The surface covered by this antibody Fv is a patch of helices and loops on a bacterial GST N-terminal domain-containing protein, where exposed hydrophobic side chains lie among polar and charged ones.

The target: MKLELFYYDACPFCQLVLGVIDELNIAVDYCNIQESMEHLNRLTSDTGRRTVPCLYIDNKPMFESSDIVDWLKENQSKLQKKA

The starting antibody: VH: EVQLQQSGPDLVKPGASVKISCKTSGYISTYDDMHWVKQSHGKSLEWIGGIDTILNTTSYNQKFKDKATMTVDKSSSTGYMELRSLTSEDSAVYYCTREIWKDGDDDQRRYWGQGTLVTVSS VL: DIQMTQTTSSLSASLGDRVTITCSASQGVFDFLNWYQQKPDGTVKLLIYYMDELASGVPSRFSGSGSGTDYSLTISNLEPEDIATYYCQQYHGYLWTFGGGTKLEIK

The two are predicted to dock like this:
């Protein structure tokens, strides 16, 4: 599974998701929309919104920090871990 | 209806401290912050700092790091900002401002208090 | 720190006019930019967030535009209630910066 998290650092709901990713040691590509216009443009082009956090799961966006956290916890055994 | 009610105006002596309150009523959100803004008479808005109330993270404008202390009491939905070692340069209107929205909602709701006038006697 | 500059401090216009207020950032802010209105009585409200998103309850005659470092607020069909000072504000990262403000007066 390819996981990409769209976020920015000052976003508190993003930090909740980032904390879970770190706790579970899940391998995720980090797409900071305040550091890359390419990532910002992709999020807006795909979804019509600038809403974060947004987790792309095999290129399919999932919104809502609570849903993202639940999905990560439910699926952690299937997900690639960091080194 | 969301309202931010700030404490009333203060006339204070140089060297003293003042603590301004900002109480939120009329709405409960899944996200909120609280930021404080200074405006000296006839001048622009100047950011002092902010608190994220979910992660309890604070950020200060470096200019105010040694002047202001911000706190939040979640149980009373009230934020506070204390200004210490007051001088005439601290005479200003101080605003609180708070963003309220649901997780994943891109409709931004930002509210401002009515302002609190602080006058430091010269 | 990211500096926000509003080079026009005061602007005069007639009722019904189209008015554009500009704001420049010292570096890119990735469209993380708000516009606020401050009425003469001191009341402050959000007009535009995320560069071009209209805040709830704000008349559609207000609009935002721009990219990179250069941003604008446009008021079409100027009305008497639009007498105010307008501020841009960036929120790129953890720190906020306001522009110096543009006071709008009606002839």
């Amino acid at each position: 599974m390819k996981l990409e998290l769209f976020y920015y650092d000052a976003c508190p709901f993003c930090q909740l998701v980032l904390g879970v990713i770190d706790e579970l040691n899940i391998a995720v590509d980090y797409c900071n929309i305040q550091e890359s216009m390419e990532h910002l443009n992709r999020l807006t082009s795909d979804t019509g919104r600038r809403t974060v956090p947004c987790l792309y799961i095999d290129n399919k966006p999932m919104f809502e920090s609570s849903d993202i956290v639940d999905w990560l916890k439910e699926n952690q055994s299937k997900l690639q871990k960091k080194a | 209806e969301v309202q931010l009610q700030q404490s009333g105006p203060d006339l204070v002596k140089p060297g003293a401290s003042v603590k301004i309150s900002c109480k939120t009523s009329g709405y409960i959100s899944t996200y909120d912050d609280m930021h404080w803004v200074k405006q000296s008479h006839g001048k622009s808005l100047e950011w002092i700092g902010g608190i994220d109330t979910i992660l309890n993270t604070t950020s200060y404008n470096q200019k105010f790091k040694d002047k202001a202390t911000m706190t939040v009491d979640k149980s009373s939905s009230t934020g506070y900002m204390e200004l210490r070692s007051l001088t005439s340069e601290d005479s200003a209107v101080y605003y609180c401002t708070r963003e309220i929205w649901k997780d994943g909602d891109d409709d931004q709701r930002r509210y401002w208090g009515q302002g609190t006038l602080v006058t430091v006697s010269s | 720190d990211i500096q926000m500059t509003q080079t026009t401090s005061s602007l005069s216009a007639s009722l019904g006019d189209r008015v554009t207020i500009t704001c420049s950032a010292s570096q890119g802010v990735f469209d993380f930019l708000n516009w606020y209105q401050q009425k003469p009585d001191g009341t402050v409200k959000l007009l535009i967030y995320y560069m071009d998103e209209l805040a709830s309850g704000v008349p559609s005659r207000f609009s935002g535009s721009g990219s990179g470092t250069d941003y604008s607020l446009t008021i079409s069909n100027l009305e008497p209630e639009d007498i105010a000072t307008y501020y841009c504000q960036q929120y790129h990262g953890y720190l906020w910066t306001f522009g110096g403000g543009t006071k709008l007066e009606i002839k």

Every structure and outcome here comes from computation, with nothing measured. Antibody residues carry H: or L: for the heavy or light chain, target residues have no prefix, and numbering is sequential along each chain. Each step edits the parent sequence, the best design so far, and only edits from a higher-ranking variant carry forward.

## Step 1: H:W101F, L:Y91D

H:W101 only grazes F13, while the backbone of L:Y91 hydrogen-bonds to Q34. With both replaced, the modelled interaction gets stronger, and the edits stay. H:F101 rests against F13, perhaps because a smaller ring fits better. L:D91 keeps the backbone bond, and L:D31 gains a salt bridge to R50. Either edit could be responsible.

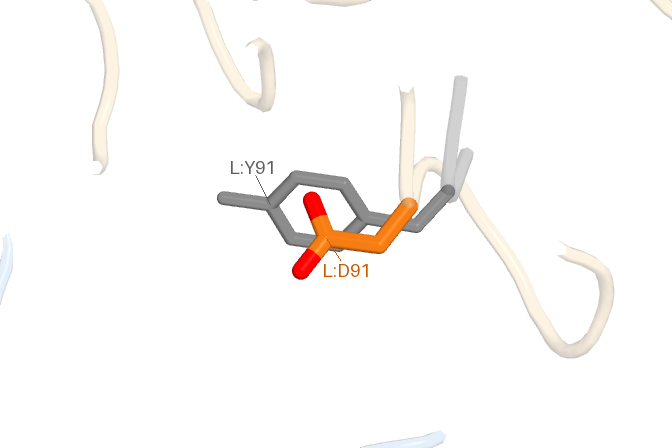
L:Y91D, with the old side chain gray and the new one orange; target residues, blue in close-ups, are too distant to appear. Only one of the repeated predictions is pictured each time, with dashes for its possible hydrogen bonds; the discussion ignores those that don't recur across predictions.

## Step 2: H:Y31G, H:I54L, L:F30I

H:Y31 touches F13, H:I54 covers P12, F13 and L16, and L:F30 lies along Q34 to M37. The variant ranks far lower. It cannot be placed reliably on the target, so contacts cannot identify the cause.

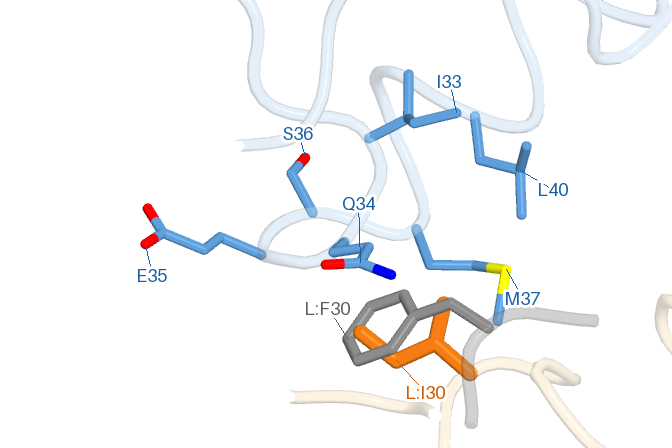
L:F30I beside I33 to M37 and L40.

## Step 3: H:K102R, L:H92N

H:K102 has no lasting contact, whereas L:H92 presses against Q34 and bonds to its backbone. This pair of edits is predicted to impair binding. L:N92 holds Q34 only through its own backbone, L:G93 loses its Q34 bond, and heavy-chain contacts with P12 and L16 thin out, suggesting a looser fit for both chains.

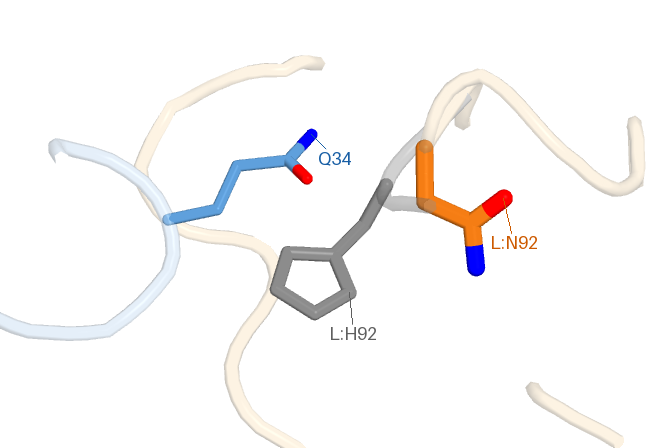
L:H92N beside Q34.

## Step 4: L:F30V, L:M51Y, L:H92N

L:F30 and L:H92 both meet Q34, and L:M51 just brushes R50. The modelled interface deteriorates sharply. No dependable bound arrangement emerges, leaving the reason open.

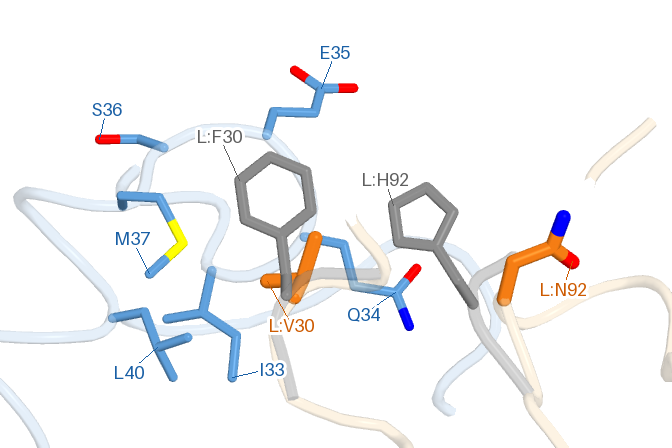
L:F30V and L:H92N, overlaid on the parent's pose, near I33 to M37 and L40.

## Step 5: H:I54L, L:H92N

Here the edits replace the isoleucine covering P12, F13 and L16 and the histidine holding Q34. The modelled interaction gets much weaker. H:L54 reaches only P12, and L:N92 touches Q34 without a hydrogen bond. Losing hydrophobic cover and a polar anchor together may explain the drop.

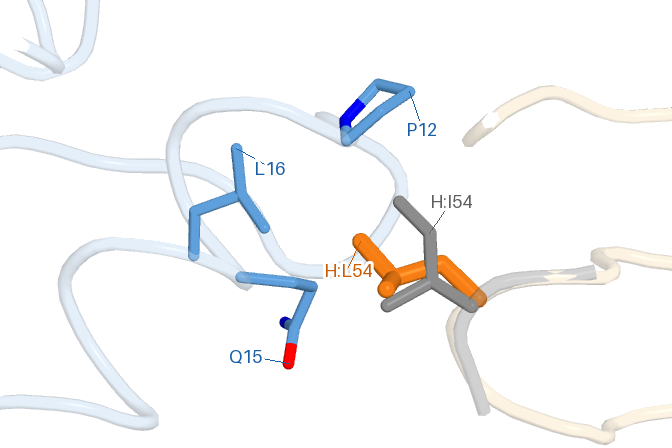
H:I54L near P12, Q15 and L16, with the parent overlaid on the new pose.

## Step 6: L:D31E, L:F32L, L:Y50G

L:D31 pairs with R50, L:F32 sits against Y8, I33 and Q34, and L:Y50 both touches and bonds to R50. The result ranks far lower, with no trustworthy placement. Removing two aromatic rings could strip away needed packing, though there are no contacts to confirm it.

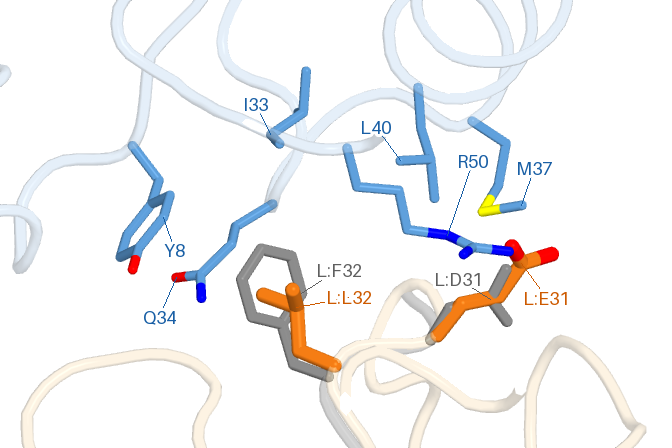
L:F32L and L:D31E, overlaid on the parent's pose, near Y8, I33, Q34 and R50.

## Step 7: H:D52M, H:I54L, L:H92N

The edits of step 5 return alongside a replacement for H:D52, which lies against P12. The modelled interface improves, and this becomes the parent sequence.

The antibody shifts: H:M52 meets A10 and Q15, L:N92 bonds to the backbone of Q34, H:F101 reaches P12 and H:D103 reaches F13, although L:D52 loses its salt bridge to R50. Only H:D52M separates this variant from step 5, so it earns the credit in this background. A flexible, uncharged methionine probably suits this largely nonpolar spot better than a carboxylate.

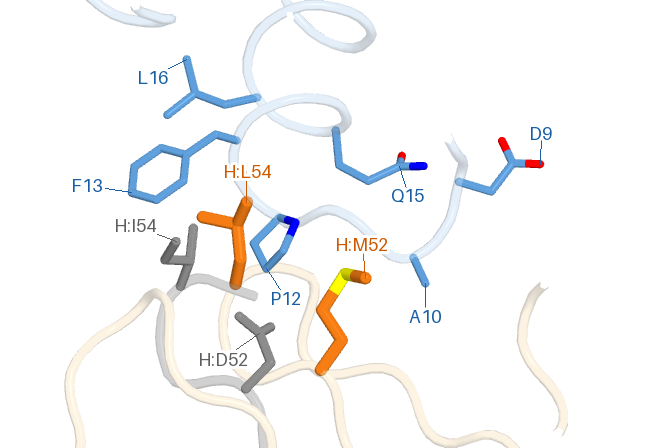
H:I54L and H:D52M near A10, P12, F13, Q15 and L16.

## Step 8: L:F30Y, L:Y50S

L:F30 spans Q34 to M37, and L:Y50 leans on R50. Predicted binding is essentially unchanged, so the parent sequence stands. L:Y30 covers the same stretch, while L:S50 trades packing for a backbone bond to R50, possibly an even exchange.

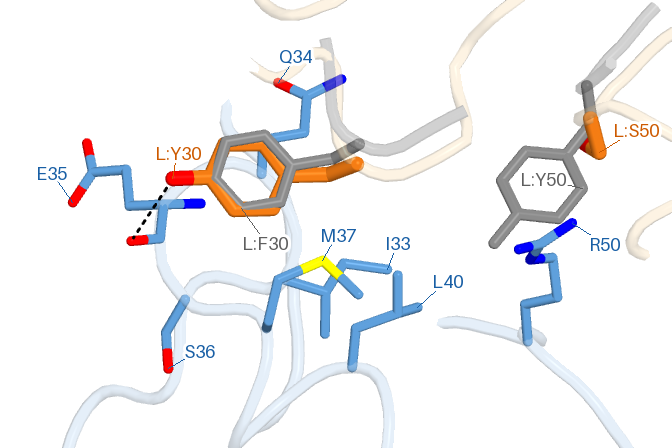
L:F30Y and L:Y50S near I33 to M37, L40 and R50.

## Step 9: H:Y31F, H:D33S, H:D103H

H:Y31 now covers P12, F13 and L16, and H:D33 skims A10 and P12. H:D103 hydrogen-bonds to S65 and S66, despite the like charge of nearby E64. The modelled interaction gets weaker.

H:F31 preserves its contacts and H:S33 makes none that last. H:H103 retains only F13, and H:D106 loses its bond to R50. The missing hydrogen bonds are the likeliest cost.

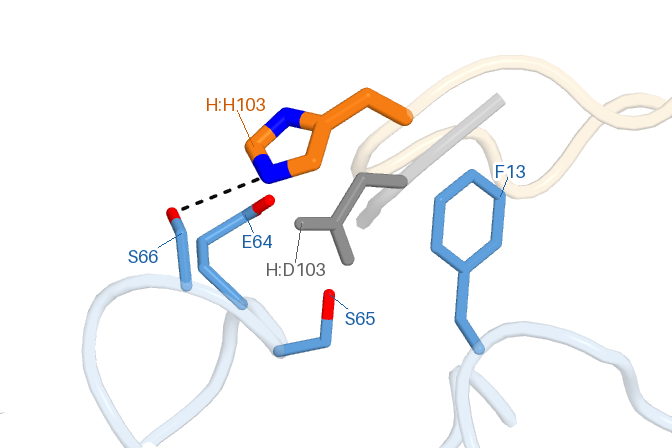
H:D103H near F13, E64, S65 and S66.

## Step 10: H:D106F, L:Y50D

H:D106 bonds to T51 and the backbone of R50, the arginine that L:Y50 rests on. These edits are predicted to impair binding. H:F106 contacts R49 instead, and L:D50 hardly reaches R50. A phenyl ring cannot replace those hydrogen bonds, and a regained salt bridge from L:D52 to R50 apparently fails to compensate.

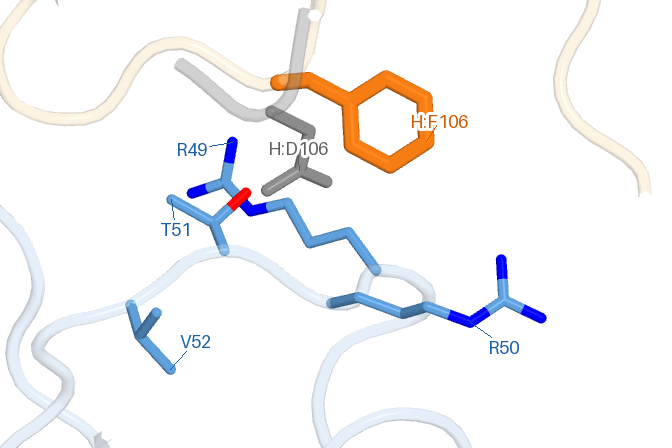
H:D106F beside R49 to V52.

## Step 11: H:Y31H, H:D33L, H:D103T

Again the edits fall on the tyrosine over P12, F13 and L16, the aspartate near P12, and the aspartate holding S65 and S66. The modelled interface deteriorates greatly. H:L33 meets P12, but H:H31 lets go of L16, H:T103 makes no serine bonds, and H:D106 loses its bonds to R50 and T51. The two aspartates in this loop may anchor it jointly.

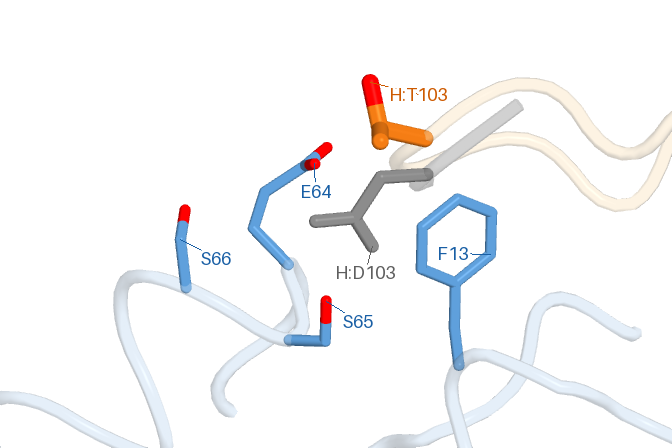
H:D103T near F13, E64, S65 and S66.

## Step 12: H:D107P, L:E53S, L:N92M

H:D107 has no stable contact, L:E53 grazes R50, and L:N92 bonds to the backbone of Q34. This variant ranks lower. New hydrogen bonds join L:S53 to R50 and H:D105 to T51, but L:M92 loses the Q34 bond, and H:D103 and H:D106 also lose bonds. Proline, itself without steady contact, may distort their loop.

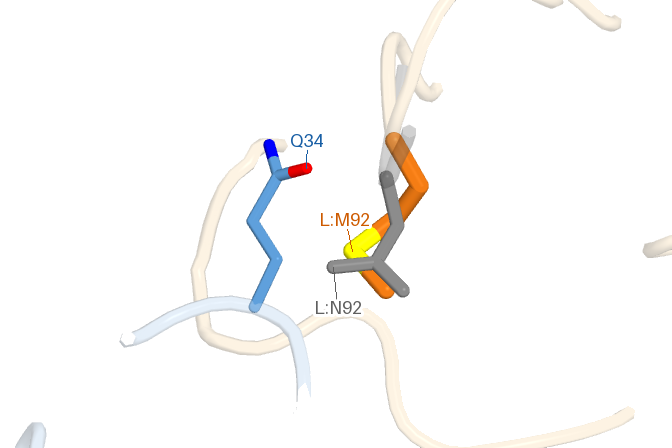
L:N92M beside Q34.

## Step 13: H:Y31P, H:D103S

H:Y31 and H:D103 both touch F13, and the aspartate also holds the two serines. The modelled interaction becomes far weaker. Neither replacement keeps a steady contact, and H:D106 loses its hydrogen bonds. Serine may be too short to stand in for aspartate, though the proline could share the blame.

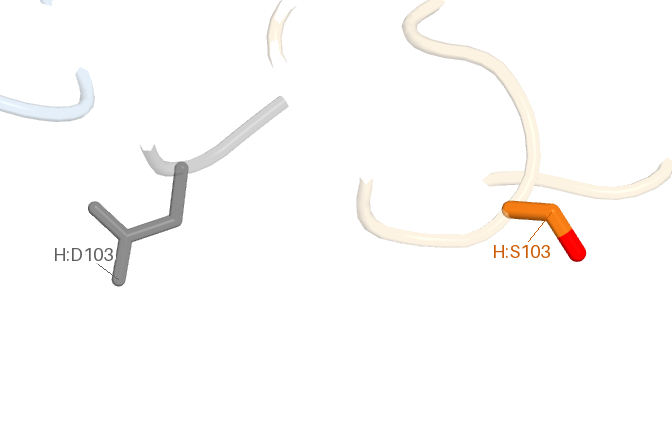
H:D103S, with the parent overlaid on the new pose and no target residue close enough to draw.

## Step 14: H:R109Y, L:F30I

H:R109 makes no persistent contact, while L:F30 lines Q34 to M37. Together the edits are predicted to improve binding, and both join the parent sequence. L:I30 keeps that stretch and adds L40, plausibly a good match between branched hydrophobic side chains. H:Y109 gains no contact but could contribute indirectly.

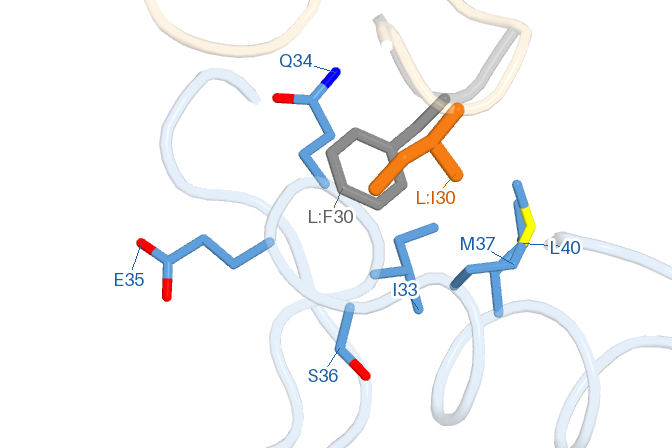
L:F30I against I33 to M37 and L40.

## Step 15: H:I28L, H:D33I, H:L55Y

H:I28 has no steady partner, H:D33 skims A10 and P12, and H:L55 touches Q15. The variant ranks higher, and all three edits carry forward. H:I33 settles against P12, H:Y55 only brushes Q15 and L16, and H:L28 remains unengaged. Replacing a charge beside the nonpolar proline ring is a plausible reason, though that edit is not tested alone.

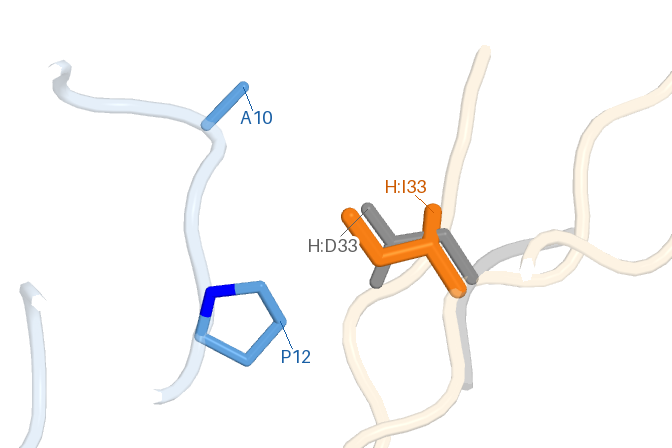
H:D33I beside A10 and P12.

## Step 16: H:M52I, H:D106H, L:F32N

H:M52 covers A10, P12 and Q15, H:D106 bonds to the backbone of R50, and L:F32 touches I33 and Q34. The modelled interface deteriorates severely. H:I52 falls out of contact, H:H106 keeps its packing without the bond, and L:N32 gives up I33. Isoleucine may lack methionine's reach, but any of these losses could matter.

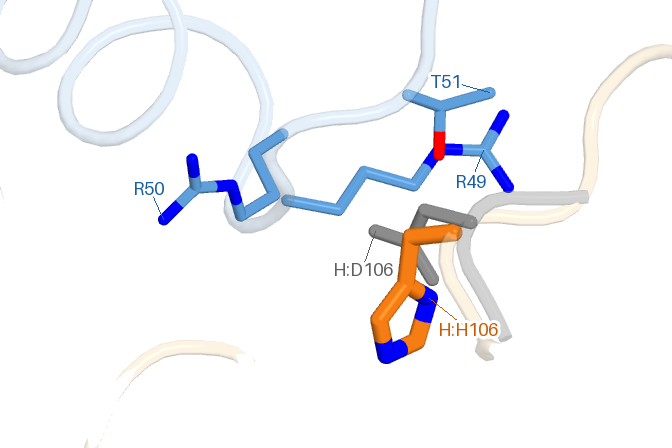
H:D106H beside R49, R50 and T51.

## Step 17: H:S29T, H:Y31G, L:V29I

Of these three residues, only H:Y31 steadily engages the target, at P12, F13 and L16. The ranking stays about level, and the parent sequence is retained. Glycine gives up most of that packing, but H:T30 now meets F13 and H:F101 adds Y8 and C11, so other residues seem to compensate.

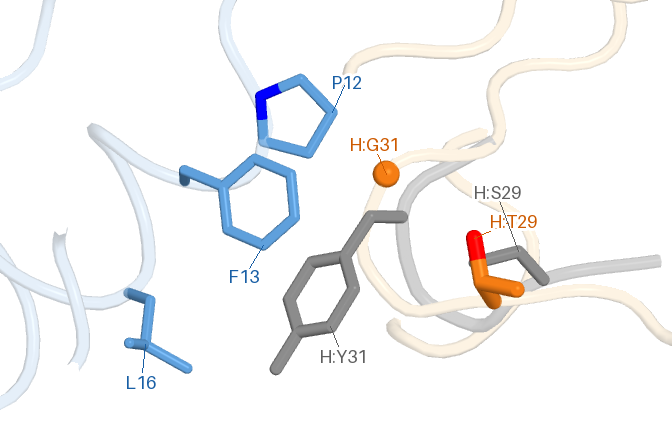
H:Y31G and H:S29T near P12, F13 and L16.

## What the predictions favor

The best design comes from step 15 and ranks far higher than the start, with a confidently predicted interface.

Its sequence: VH: EVQLQQSGPDLVKPGASVKISCKTSGYLSTYDIMHWVKQSHGKSLEWIGGIMTLYNTTSYNQKFKDKATMTVDKSSSTGYMELRSLTSEDSAVYYCTREIFKDGDDDQYRYWGQGTLVTVSS VL: DIQMTQTTSSLSASLGDRVTITCSASQGVIDFLNWYQQKPDGTVKLLIYYMDELASGVPSRFSGSGSGTDYSLTISNLEPEDIATYYCQQDNGYLWTFGGGTKLEIK

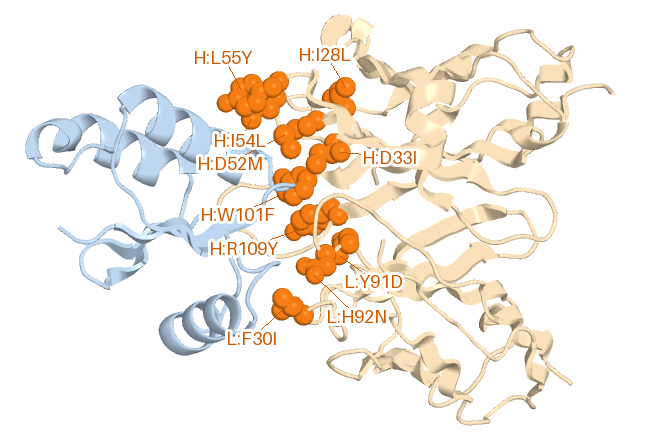
The final complex, with the target pale blue, the antibody pale orange, and side chains that differ from the start as orange spheres.

Around A10, P12, F13 and L16, the predictions favor hydrophobic cover from H:I33, H:M52, H:L54 and H:F101. The methionine has the clearest support, since the other edits arrive in groups. H:Y31 adds packing but appears dispensable in the final background.

The polar surface favors short hydrogen-bonding side chains: H:D103 at S65 and S66, H:D106 at the backbone of R50, and asparagine or histidine at L:92 for Q34, backed by main-chain bonds from L:D91 and L:G93. Nearby, isoleucine or an aromatic ring at L:30 covers Q34 to M37, and L:F32 covers I33.

The predictions argue against replacing H:D103, H:D106 or L:F32, since every variant that does so ranks lower, albeit with other edits present. They also discourage giving up these hydrogen bonds for an extra salt bridge to R50.